# Editing a nanobody against a SleB domain hydrolase

This site asks a binder to deal with mixed chemistry. Basic and acidic side chains sit close together, glycine-rich loop backbone lies exposed, and nonpolar residues are spread among strands, helices and loops. The target is a cell wall hydrolase SleB domain-containing protein from Eubacteriales, and the binder is a 123-residue nanobody.

Target sequence: MSESDIRLLARLITAEARGQPYAGQVAVGAVVMNRMRSKSFPDSVRAVIYQPGQFEPVANGHINTEPTETALKAARAAAAGEDPTGGALYFFNPAKTSNAFLWRRPHKVTIGDHRFTS

Starting nanobody: QVQLQESGGGLVQAGSSLRLACAATGSISSFNFVGWYRQAPGKQRGMVAIIYSSGSLLYADSVKGRFTISRDNAKNTVYLQMNSLKPEDTATYYCHAYRRRRSKTDPPDKNYWGQGTQVTVSS

Predicted structure:
């Protein structure tokens, strides 16, 4: 992964998981990395992150915010293959969404406020 | 075929220590990680501690400074040393091993779980 890709991943982590525990920030990064390895998703970090309808920060422009130092560390860990979810492809905050698709997915682990699913 | 067997759980008083062990039938060095997860009644399964094949460690914030994960490759075993136990640590503790596919054309990811060992911490 390029340094540009790592910084983009860190911006997504910042927008999605600021204030979450470090393991939860690594887990958000890991979801993007897991998607790249899945046949159901695009092959690059950029294509996964900008896939329409997948990440609210892309739609609302928060993806353009400078990454935190913690999110940069988490992005590098996820890029190096760390994944505390065991291959999760989705996550959501149950307090912030009623999306039936996300709620129906098989649960893998909860970290902080996020539920990670297959 | 990989099997994981947990041991070392029990009923203890707050402030006590326990050491959990997870013995694997396959080489633990072949996994991307081996780790400990826990689930209390009525709650979602959460991550406790992970040791990656690289040797990197990851802990849940609630256990940092109290729990230590380690591995013994010769014994094919991963340990969780749990110190300063609290009633909030009461749960079934599961050993979990994860092997990631290397490419989109490889067989899917494999996740292996043990049967769990009960840890109960009374106040």
């Amino acid at each position: 992964m390029s340094e540009s890709d790592i910084r983009l991943l860190a911006r997504l982590i910042t927008a999605e998981a600021r204030g979450q525990p470090y393991a939860g920030q690594v887990a958000v990064g890991a979801v993007v990395m897991n998607r790249m390895r899945s046949k159901s998703f695009p092959d690059s970090v950029r294509a996964v992150i900008y896939q329409p309808g997948q990440f609210e920060p892309v739609a609302n422009g928060h993806i353009n915010t400078e990454p935190t130092e913690t999110a940069l560390k988490a992005a590098r860990a996820a890029a190096a293959g760390e994944d505390p979810t065991g291959g999760a492809l989705y996550f959501f905050n149950p307090a912030k969404t009623s999306n039936a698709f996300l709620w129906r997915r098989p649960h893998k682990v909860t970290i902080g406020d996020h539920r990670f699913t297959s | 075929q990989v099997q994981l067997q947990e041991s070392g759980g029990g009923l203890v008083q707050a402030g006590s220590s326990l050491r959990l062990a997870c013995a694997a039938t396959g080489s633990i060095s072949s996994f991307n990680f081996v780790g400990w997860y826990r689930q209390a009644p009525g709650k979602q399964r959460g991550m406790v501690a992970i040791i990656y094949s690289s040797g990197s460690l990851l802990y849940a914030d609630s256990v940092k400074g109290r729990f230590t994960i380690s591995r013994d490759n010769a014994k094919n075993t991963v340990y969780l040393q749990m110190n300063s136990l609290k009633p909030e640590d009461t749960a079934t503790y599961y050993c979990h091993a994860y092997r990631r596919r290397r490419s989109k054309t490889d067989p899917p990811d494999k996740n292996y779980w043990g049967q769990g060992t009960q840890v109960t911490v009374s106040s």

Structures and the effects of edits are all inferred from computer predictions, not measured. Numbering runs sequentially along each chain and follows no antibody scheme. Each candidate makes one edit to the nanobody and is compared with the baseline, the best design so far.

## Tyr98 to Ala

Tyr98, in CDR3, rests against the target's Gly86 and Gly87. The model suggests that cutting it back to Ala leaves affinity far lower than before. No reliable binding pose emerges. Glycines leave backbone open to a flat ring, and a methyl group probably cannot cover that surface. Tyr98 stays.

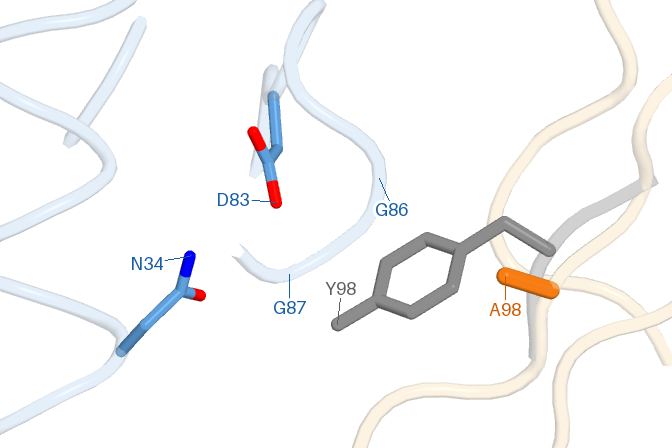
Tyr98 to Ala near target Asp83, Gly86 and Gly87, with the old side chain gray, the new one orange and target residues blue. These views use one predicted model apiece and draw its polar contacts as dashes; the discussion ignores those that don't recur across predictions.

## Lys104 to Arg

Lys104, in CDR3, lies against the target's Arg37 and Ser38, hydrogen bonds to the backbone of Ser38 and Phe41, and forms a salt bridge with Asp43. As a result of the edit to Arg, predicted affinity increases. Arg keeps the hydrogen bonds and salt bridge, and now nestles against Arg37, Lys39 and Asp43. Its broad guanidinium group likely suits a loop offering both backbone carbonyls and a carboxylate. Arg104 enters the baseline.

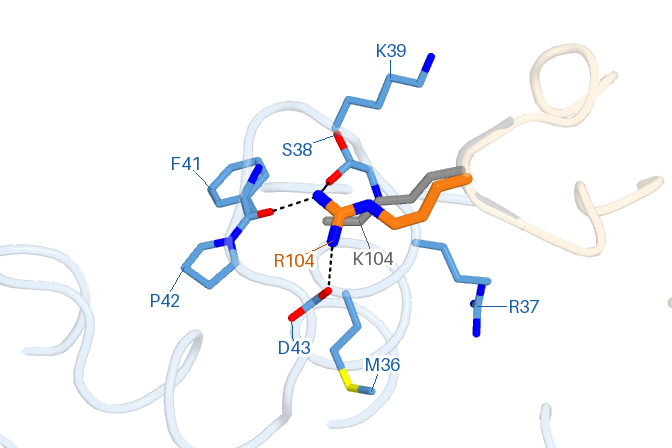
Lys104 to Arg beside the target stretch from Met36 to Asp43.

## Leu58 to Phe

Leu58, in CDR2, makes nonpolar contact with the target's Tyr22, Ala23 and Pro84. It seems that Phe, placed in the baseline, is strongly unfavorable to predicted binding. The model cannot place this candidate with confidence. Phe is also hydrophobic, so the likely trouble is the size and shape of its ring. Leu58 stays.

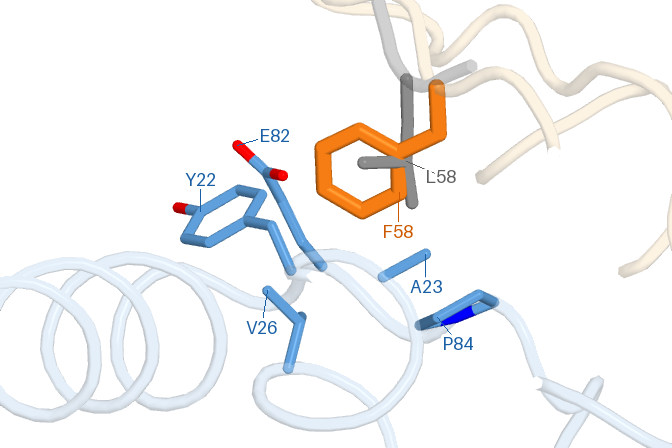
Leu58 to Phe among target Tyr22, Ala23 and Pro84.

## Asp109 to Lys

Asp109, in CDR3, only grazes the target's Gly87. Reversing its charge with Lys is evaluated for its effect on binding, and the computed call is strongly unfavorable. No dependable pose is found, which so faint a contact does not explain. The acid may help organize a CDR3 rich in positive charge. Asp109 stays.

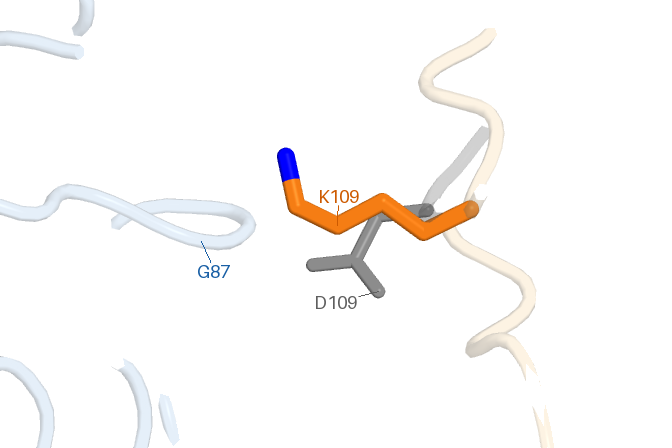
Asp109 to Lys near target Gly87, with the variant laid onto the earlier design's pose.

## Leu58 to Trp

This candidate puts Trp where Leu58 meets the target's Tyr22, Ala23 and Pro84. The edit is flagged for a large predicted loss of affinity. As with Phe, the complex has no trustworthy pose. Both results suggest that the space between the target's helix and Pro84 is too confined for an aromatic ring. Leu58 is retained.

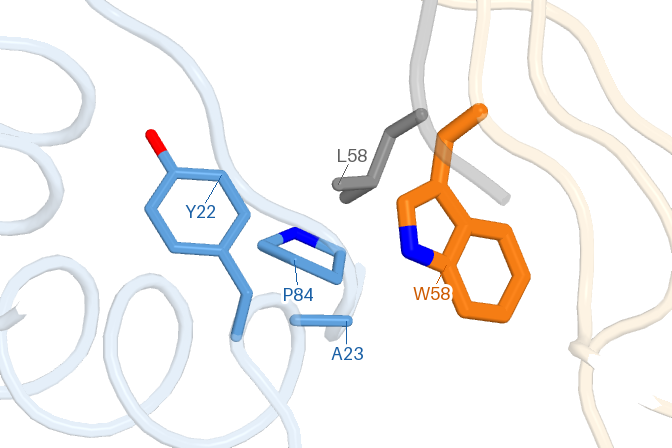
Leu58 to Trp beside target Tyr22, Ala23 and Pro84.

## Arg104 to His

Arg104 links the backbone of the target's Ser38 and Phe41 with the carboxylate of Asp43. The His candidate is predicted to bind far more loosely than the baseline, and the model settles on no convincing pose. His is shorter and mostly uncharged at neutral pH, so it probably cannot reproduce the network that Lys and Arg make. Arg104 stays.

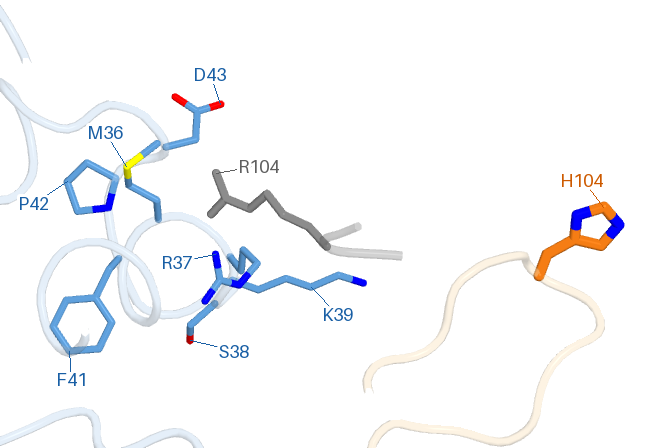
Arg104 to His by target Met36 through Asp43, with the variant laid onto the earlier design's pose.

## Ser56 to Arg

Ser56, in CDR2, just brushes the target's Glu82. The model suggests that Arg here leaves affinity higher than before. The new side chain lies along Glu82 and forms a salt bridge with it. Added reach and a complementary charge probably turn a marginal contact into a useful one. Arg56 is carried forward.

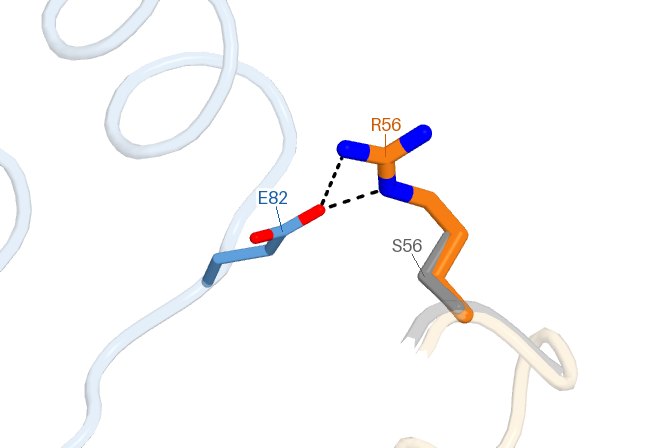
Ser56 to Arg next to target Glu82.

## Asp109 to Asn

Asn keeps the approximate shape of Asp109, which skims the target's Gly87, but removes its charge. As a result, predicted affinity falls sharply. Asn makes no lasting contact, and distant contacts vanish: the nanobody's Gln44, Met47 and Arg100 no longer rest against target Thr110, Ile111 and Gly81, respectively. Taken with the Lys result, this suggests that the negative charge matters, perhaps by steadying CDR3. Asp109 is kept.

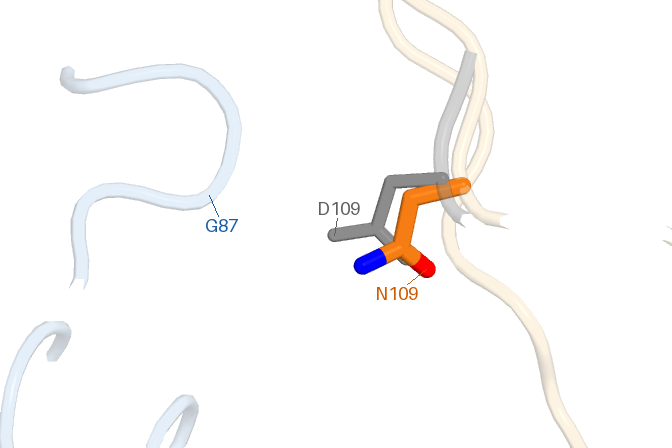
Asp109 to Asn near target Gly87.

## Tyr52 to His

Tyr52, in CDR2, leans on the target's Glu82 and hydrogen bonds to the backbone of Asp83. His in its place appears strongly unfavorable to predicted binding. The smaller ring makes only a glancing contact with Gly81. Nearby, the nanobody's Phe33 moves from target Gly86 to Glu82, while Tyr98 gains contact with Asp83 and a hydrogen bond to the Gly87 backbone. Tyrosine's reach probably helps seat this loop, and the rearrangement does not make up for it. Tyr52 stays.

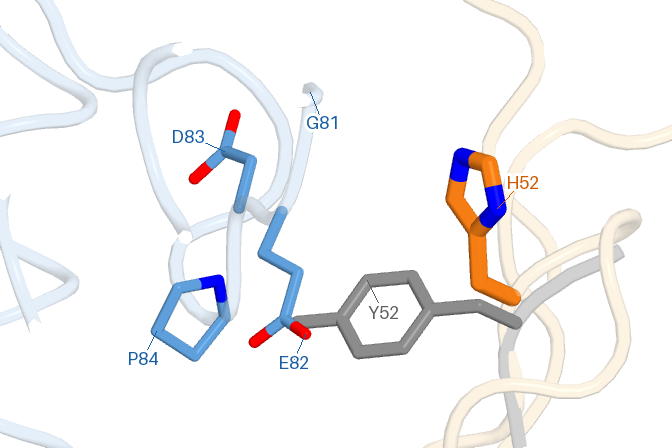
Tyr52 to His beside target Gly81, Glu82, Asp83 and Pro84.

## Arg100 to Gln

Arg100, in CDR3, touches the target's Gly81 and hydrogen bonds to its backbone, but also lies against the like-charged Arg37. Neutral Gln is evaluated here, and the computed call is unfavorable. Gln keeps the Arg37 contact and loses Gly81. The nanobody's Arg104 gains hydrogen bonds to the backbone of target Met36 and Pro42 but gives up its Asp43 salt bridge. That knock-on change may cost more than relieving the repulsion gains. Arg100 stays.

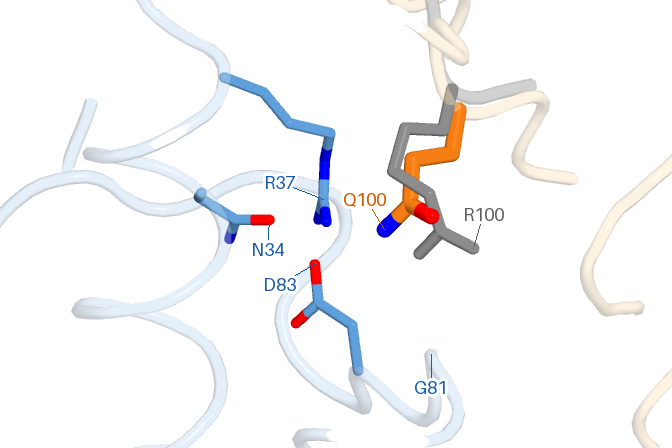
Arg100 to Gln among target Asn34, Arg37, Gly81 and Asp83.

## Phe33 to Thr

Phe33, in CDR1, sits against the target's Gly86. The edit to Thr is flagged for a predicted gain in affinity. Thr itself only brushes Asp83, but the nanobody's Tyr98 now reaches that residue as well. Tyr52 loses its hydrogen bond to the Asp83 backbone, and Gln44 leaves target Thr110. The smaller side chain may give Tyr98 room to settle, though these mixed changes do not clearly explain the gain. Thr33 joins the baseline.

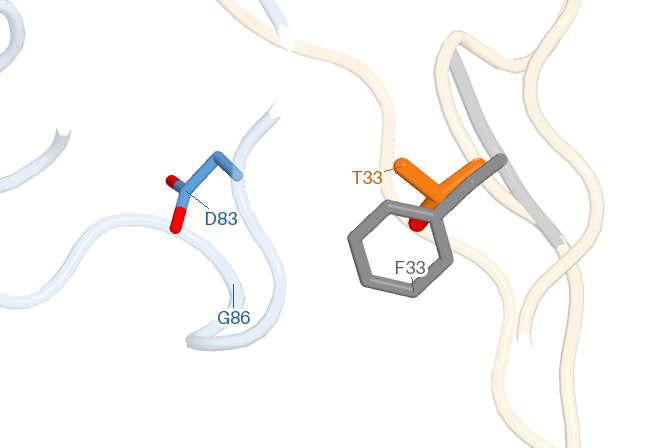
Phe33 to Thr near target Asp83 and Gly86.

## Arg104 to Met

Met offers a long, uncharged substitute for Arg104, which engages the target loop around Ser38, Phe41 and Asp43. This candidate is expected to bind more loosely than the baseline. Met finds no stable partner, the nanobody's Tyr98 loses target Asp83 and Gly87, and Arg101 slips off target Arg37, which now forms a salt bridge with Asp109. Length alone appears insufficient without charge and hydrogen bond donors. Arg104 stays.

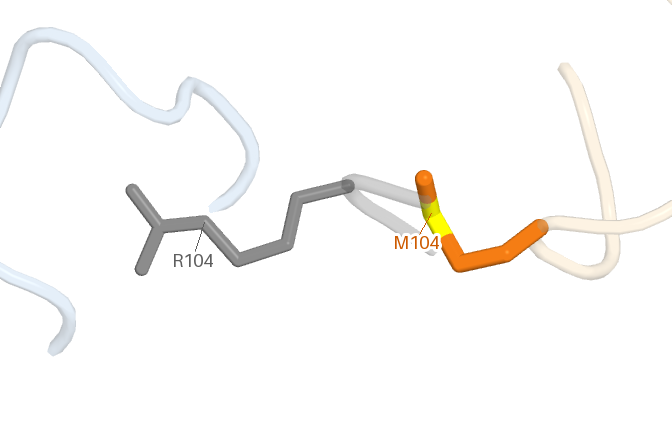
Arg104 to Met, with the old binder laid onto the new pose.

## Tyr98 to Leu

Tyr98 now spans the target's Asp83, Gly86 and Gly87. The model suggests that Leu leaves affinity lower than before. Leu holds on to Gly86 alone, and the nanobody's Asp109 again pairs with target Arg37. Together with the Ala result, this suggests that aliphatic bulk only partly replaces a broad ring lying across the loop. Tyr98 is retained.

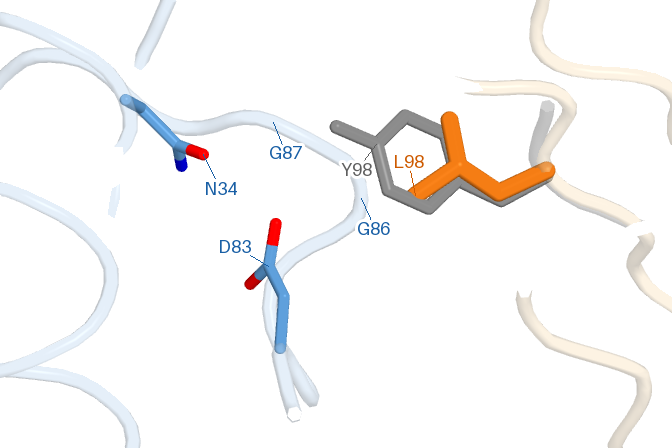
Tyr98 to Leu near target Asp83, Gly86 and Gly87.

## Arg100 to Ser

In this baseline, Arg100 still lies against the target's Arg37 and hydrogen bonds to the Gly81 backbone. With the edit to Ser, predicted affinity holds about level. Ser makes no persistent contact. The nanobody's Arg101 gains a backbone hydrogen bond with target Arg37, while Asn111 loses its packing against Gly86. Arg100 thus seems dispensable, its contacts perhaps offset by repulsion. Why Gln fares worse is unclear, and it was tried in a different baseline. Ser is not adopted.

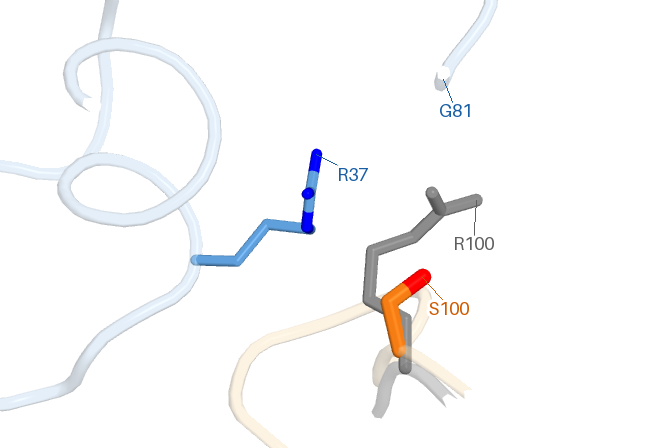
Arg100 to Ser beside target Arg37 and Gly81.

## Arg104 to Leu

Leu puts a branched hydrocarbon where Arg104 bonds to the target's Ser38, Phe41 and Asp43. It seems unfavorable to predicted binding. Leu does not stay in touch with the target, and the nanobody's Tyr98 and Arg101 lose their packing against target Asp83 and Arg37, respectively. As with Met, a nonpolar side chain probably has little to offer this polar loop. Arg104 stays.

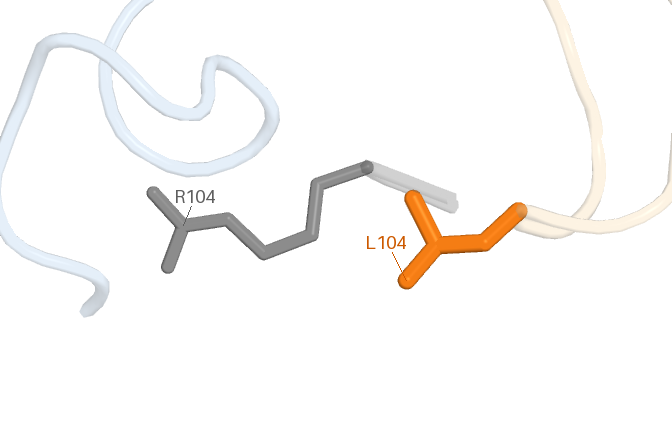
Arg104 to Leu, with the old binder laid onto the new pose.

## Ser103 to Thr

Ser103, in CDR3, has only a fleeting contact with the target's Arg37. Thr is evaluated for its effect on binding, and the computed call is neutral. It makes no consistent contact, so the extra methyl group probably sits outside the working interface. The baseline keeps Ser103.

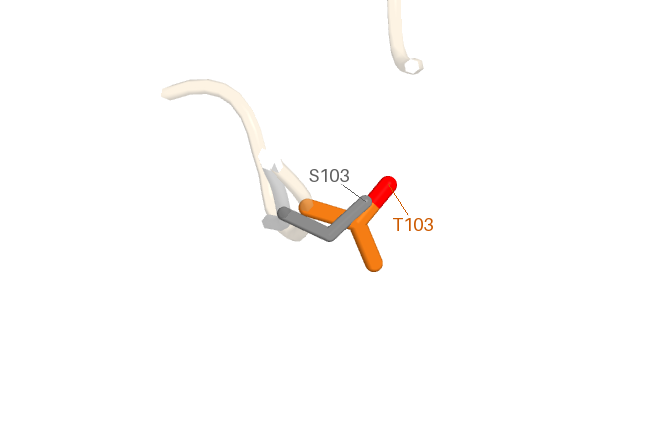
Ser103 to Thr, with no target residue near enough to draw.

## Arg104 to Glu

Glu reverses the charge of Arg104, the partner of the target's Asp43 and nearby backbone. The edit is flagged for a predicted loss of affinity. Glu makes no sustained contact, likely because a carboxylate can neither donate hydrogen bonds nor pair with Asp43. Target Arg37 gains a hydrogen bond with the nanobody's Tyr98 and a salt bridge with Asp109, but loses its packing with Arg101. Tyr98 and Asn111 also stop resting against target Asp83 and Gly86, respectively. Arg104 stays.

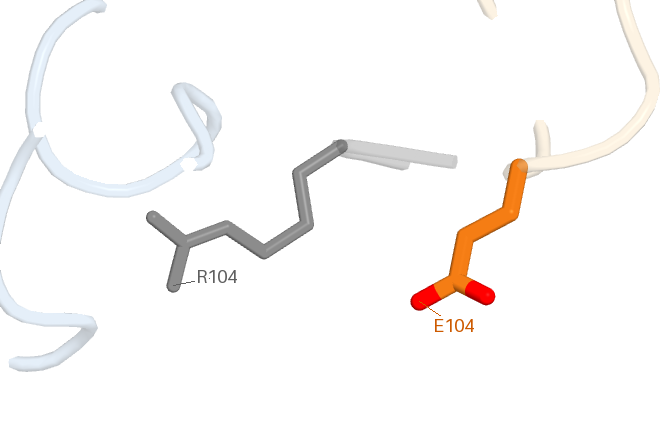
Arg104 to Glu, with the old binder laid onto the new pose.

## The resulting design

The best design combines Lys104 to Arg, Ser56 to Arg and Phe33 to Thr. It has a confidently modelled interface and is predicted to bind far better than the starting nanobody.

Final sequence: QVQLQESGGGLVQAGSSLRLACAATGSISSFNTVGWYRQAPGKQRGMVAIIYSSGRLLYADSVKGRFTISRDNAKNTVYLQMNSLKPEDTATYYCHAYRRRRSRTDPPDKNYWGQGTQVTVSS

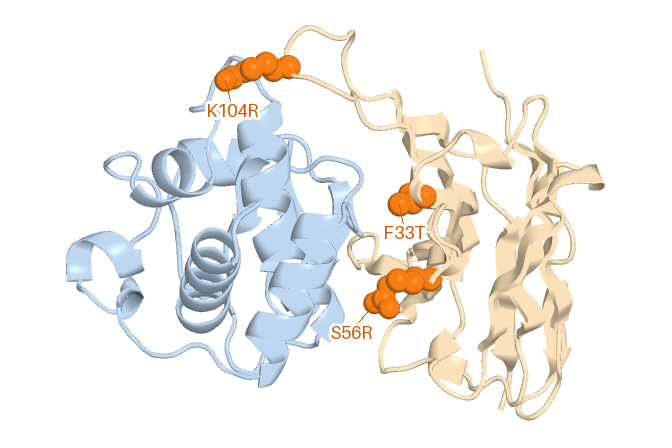
The whole final complex, with the target pale blue, the binder pale orange and side chains that differ from the start as orange spheres.

## What this target wants

The predictions favor long, positive side chains that can reach the target's acids: Arg104 for Asp43 and the Ser38 and Phe41 backbone, and Arg56 for Glu82. Along the target loop from Glu82 to Gly87 they favor tyrosines at nanobody positions 52 and 98, with Thr preferred to Phe at 33. Leu58 suits the patch formed by target Tyr22, Ala23 and Pro84. The nanobody's Asp109 is worth keeping despite its minimal direct contact, whereas position 100 tolerates Ser and position 103 tolerates Thr.

The framework also contributes in the model, though no edit tests it. The nanobody's Tyr37 meets target Pro84 and Val109, Gln44 meets His107 and Arg115, Arg45 pairs backbone to backbone with Thr110, and Met47 touches Ile111.

The predictions argue against aromatic rings at 58, smaller side chains at 52 or 98, loss of the acid at 109, Gln at 100, and neutral or acidic residues at 104.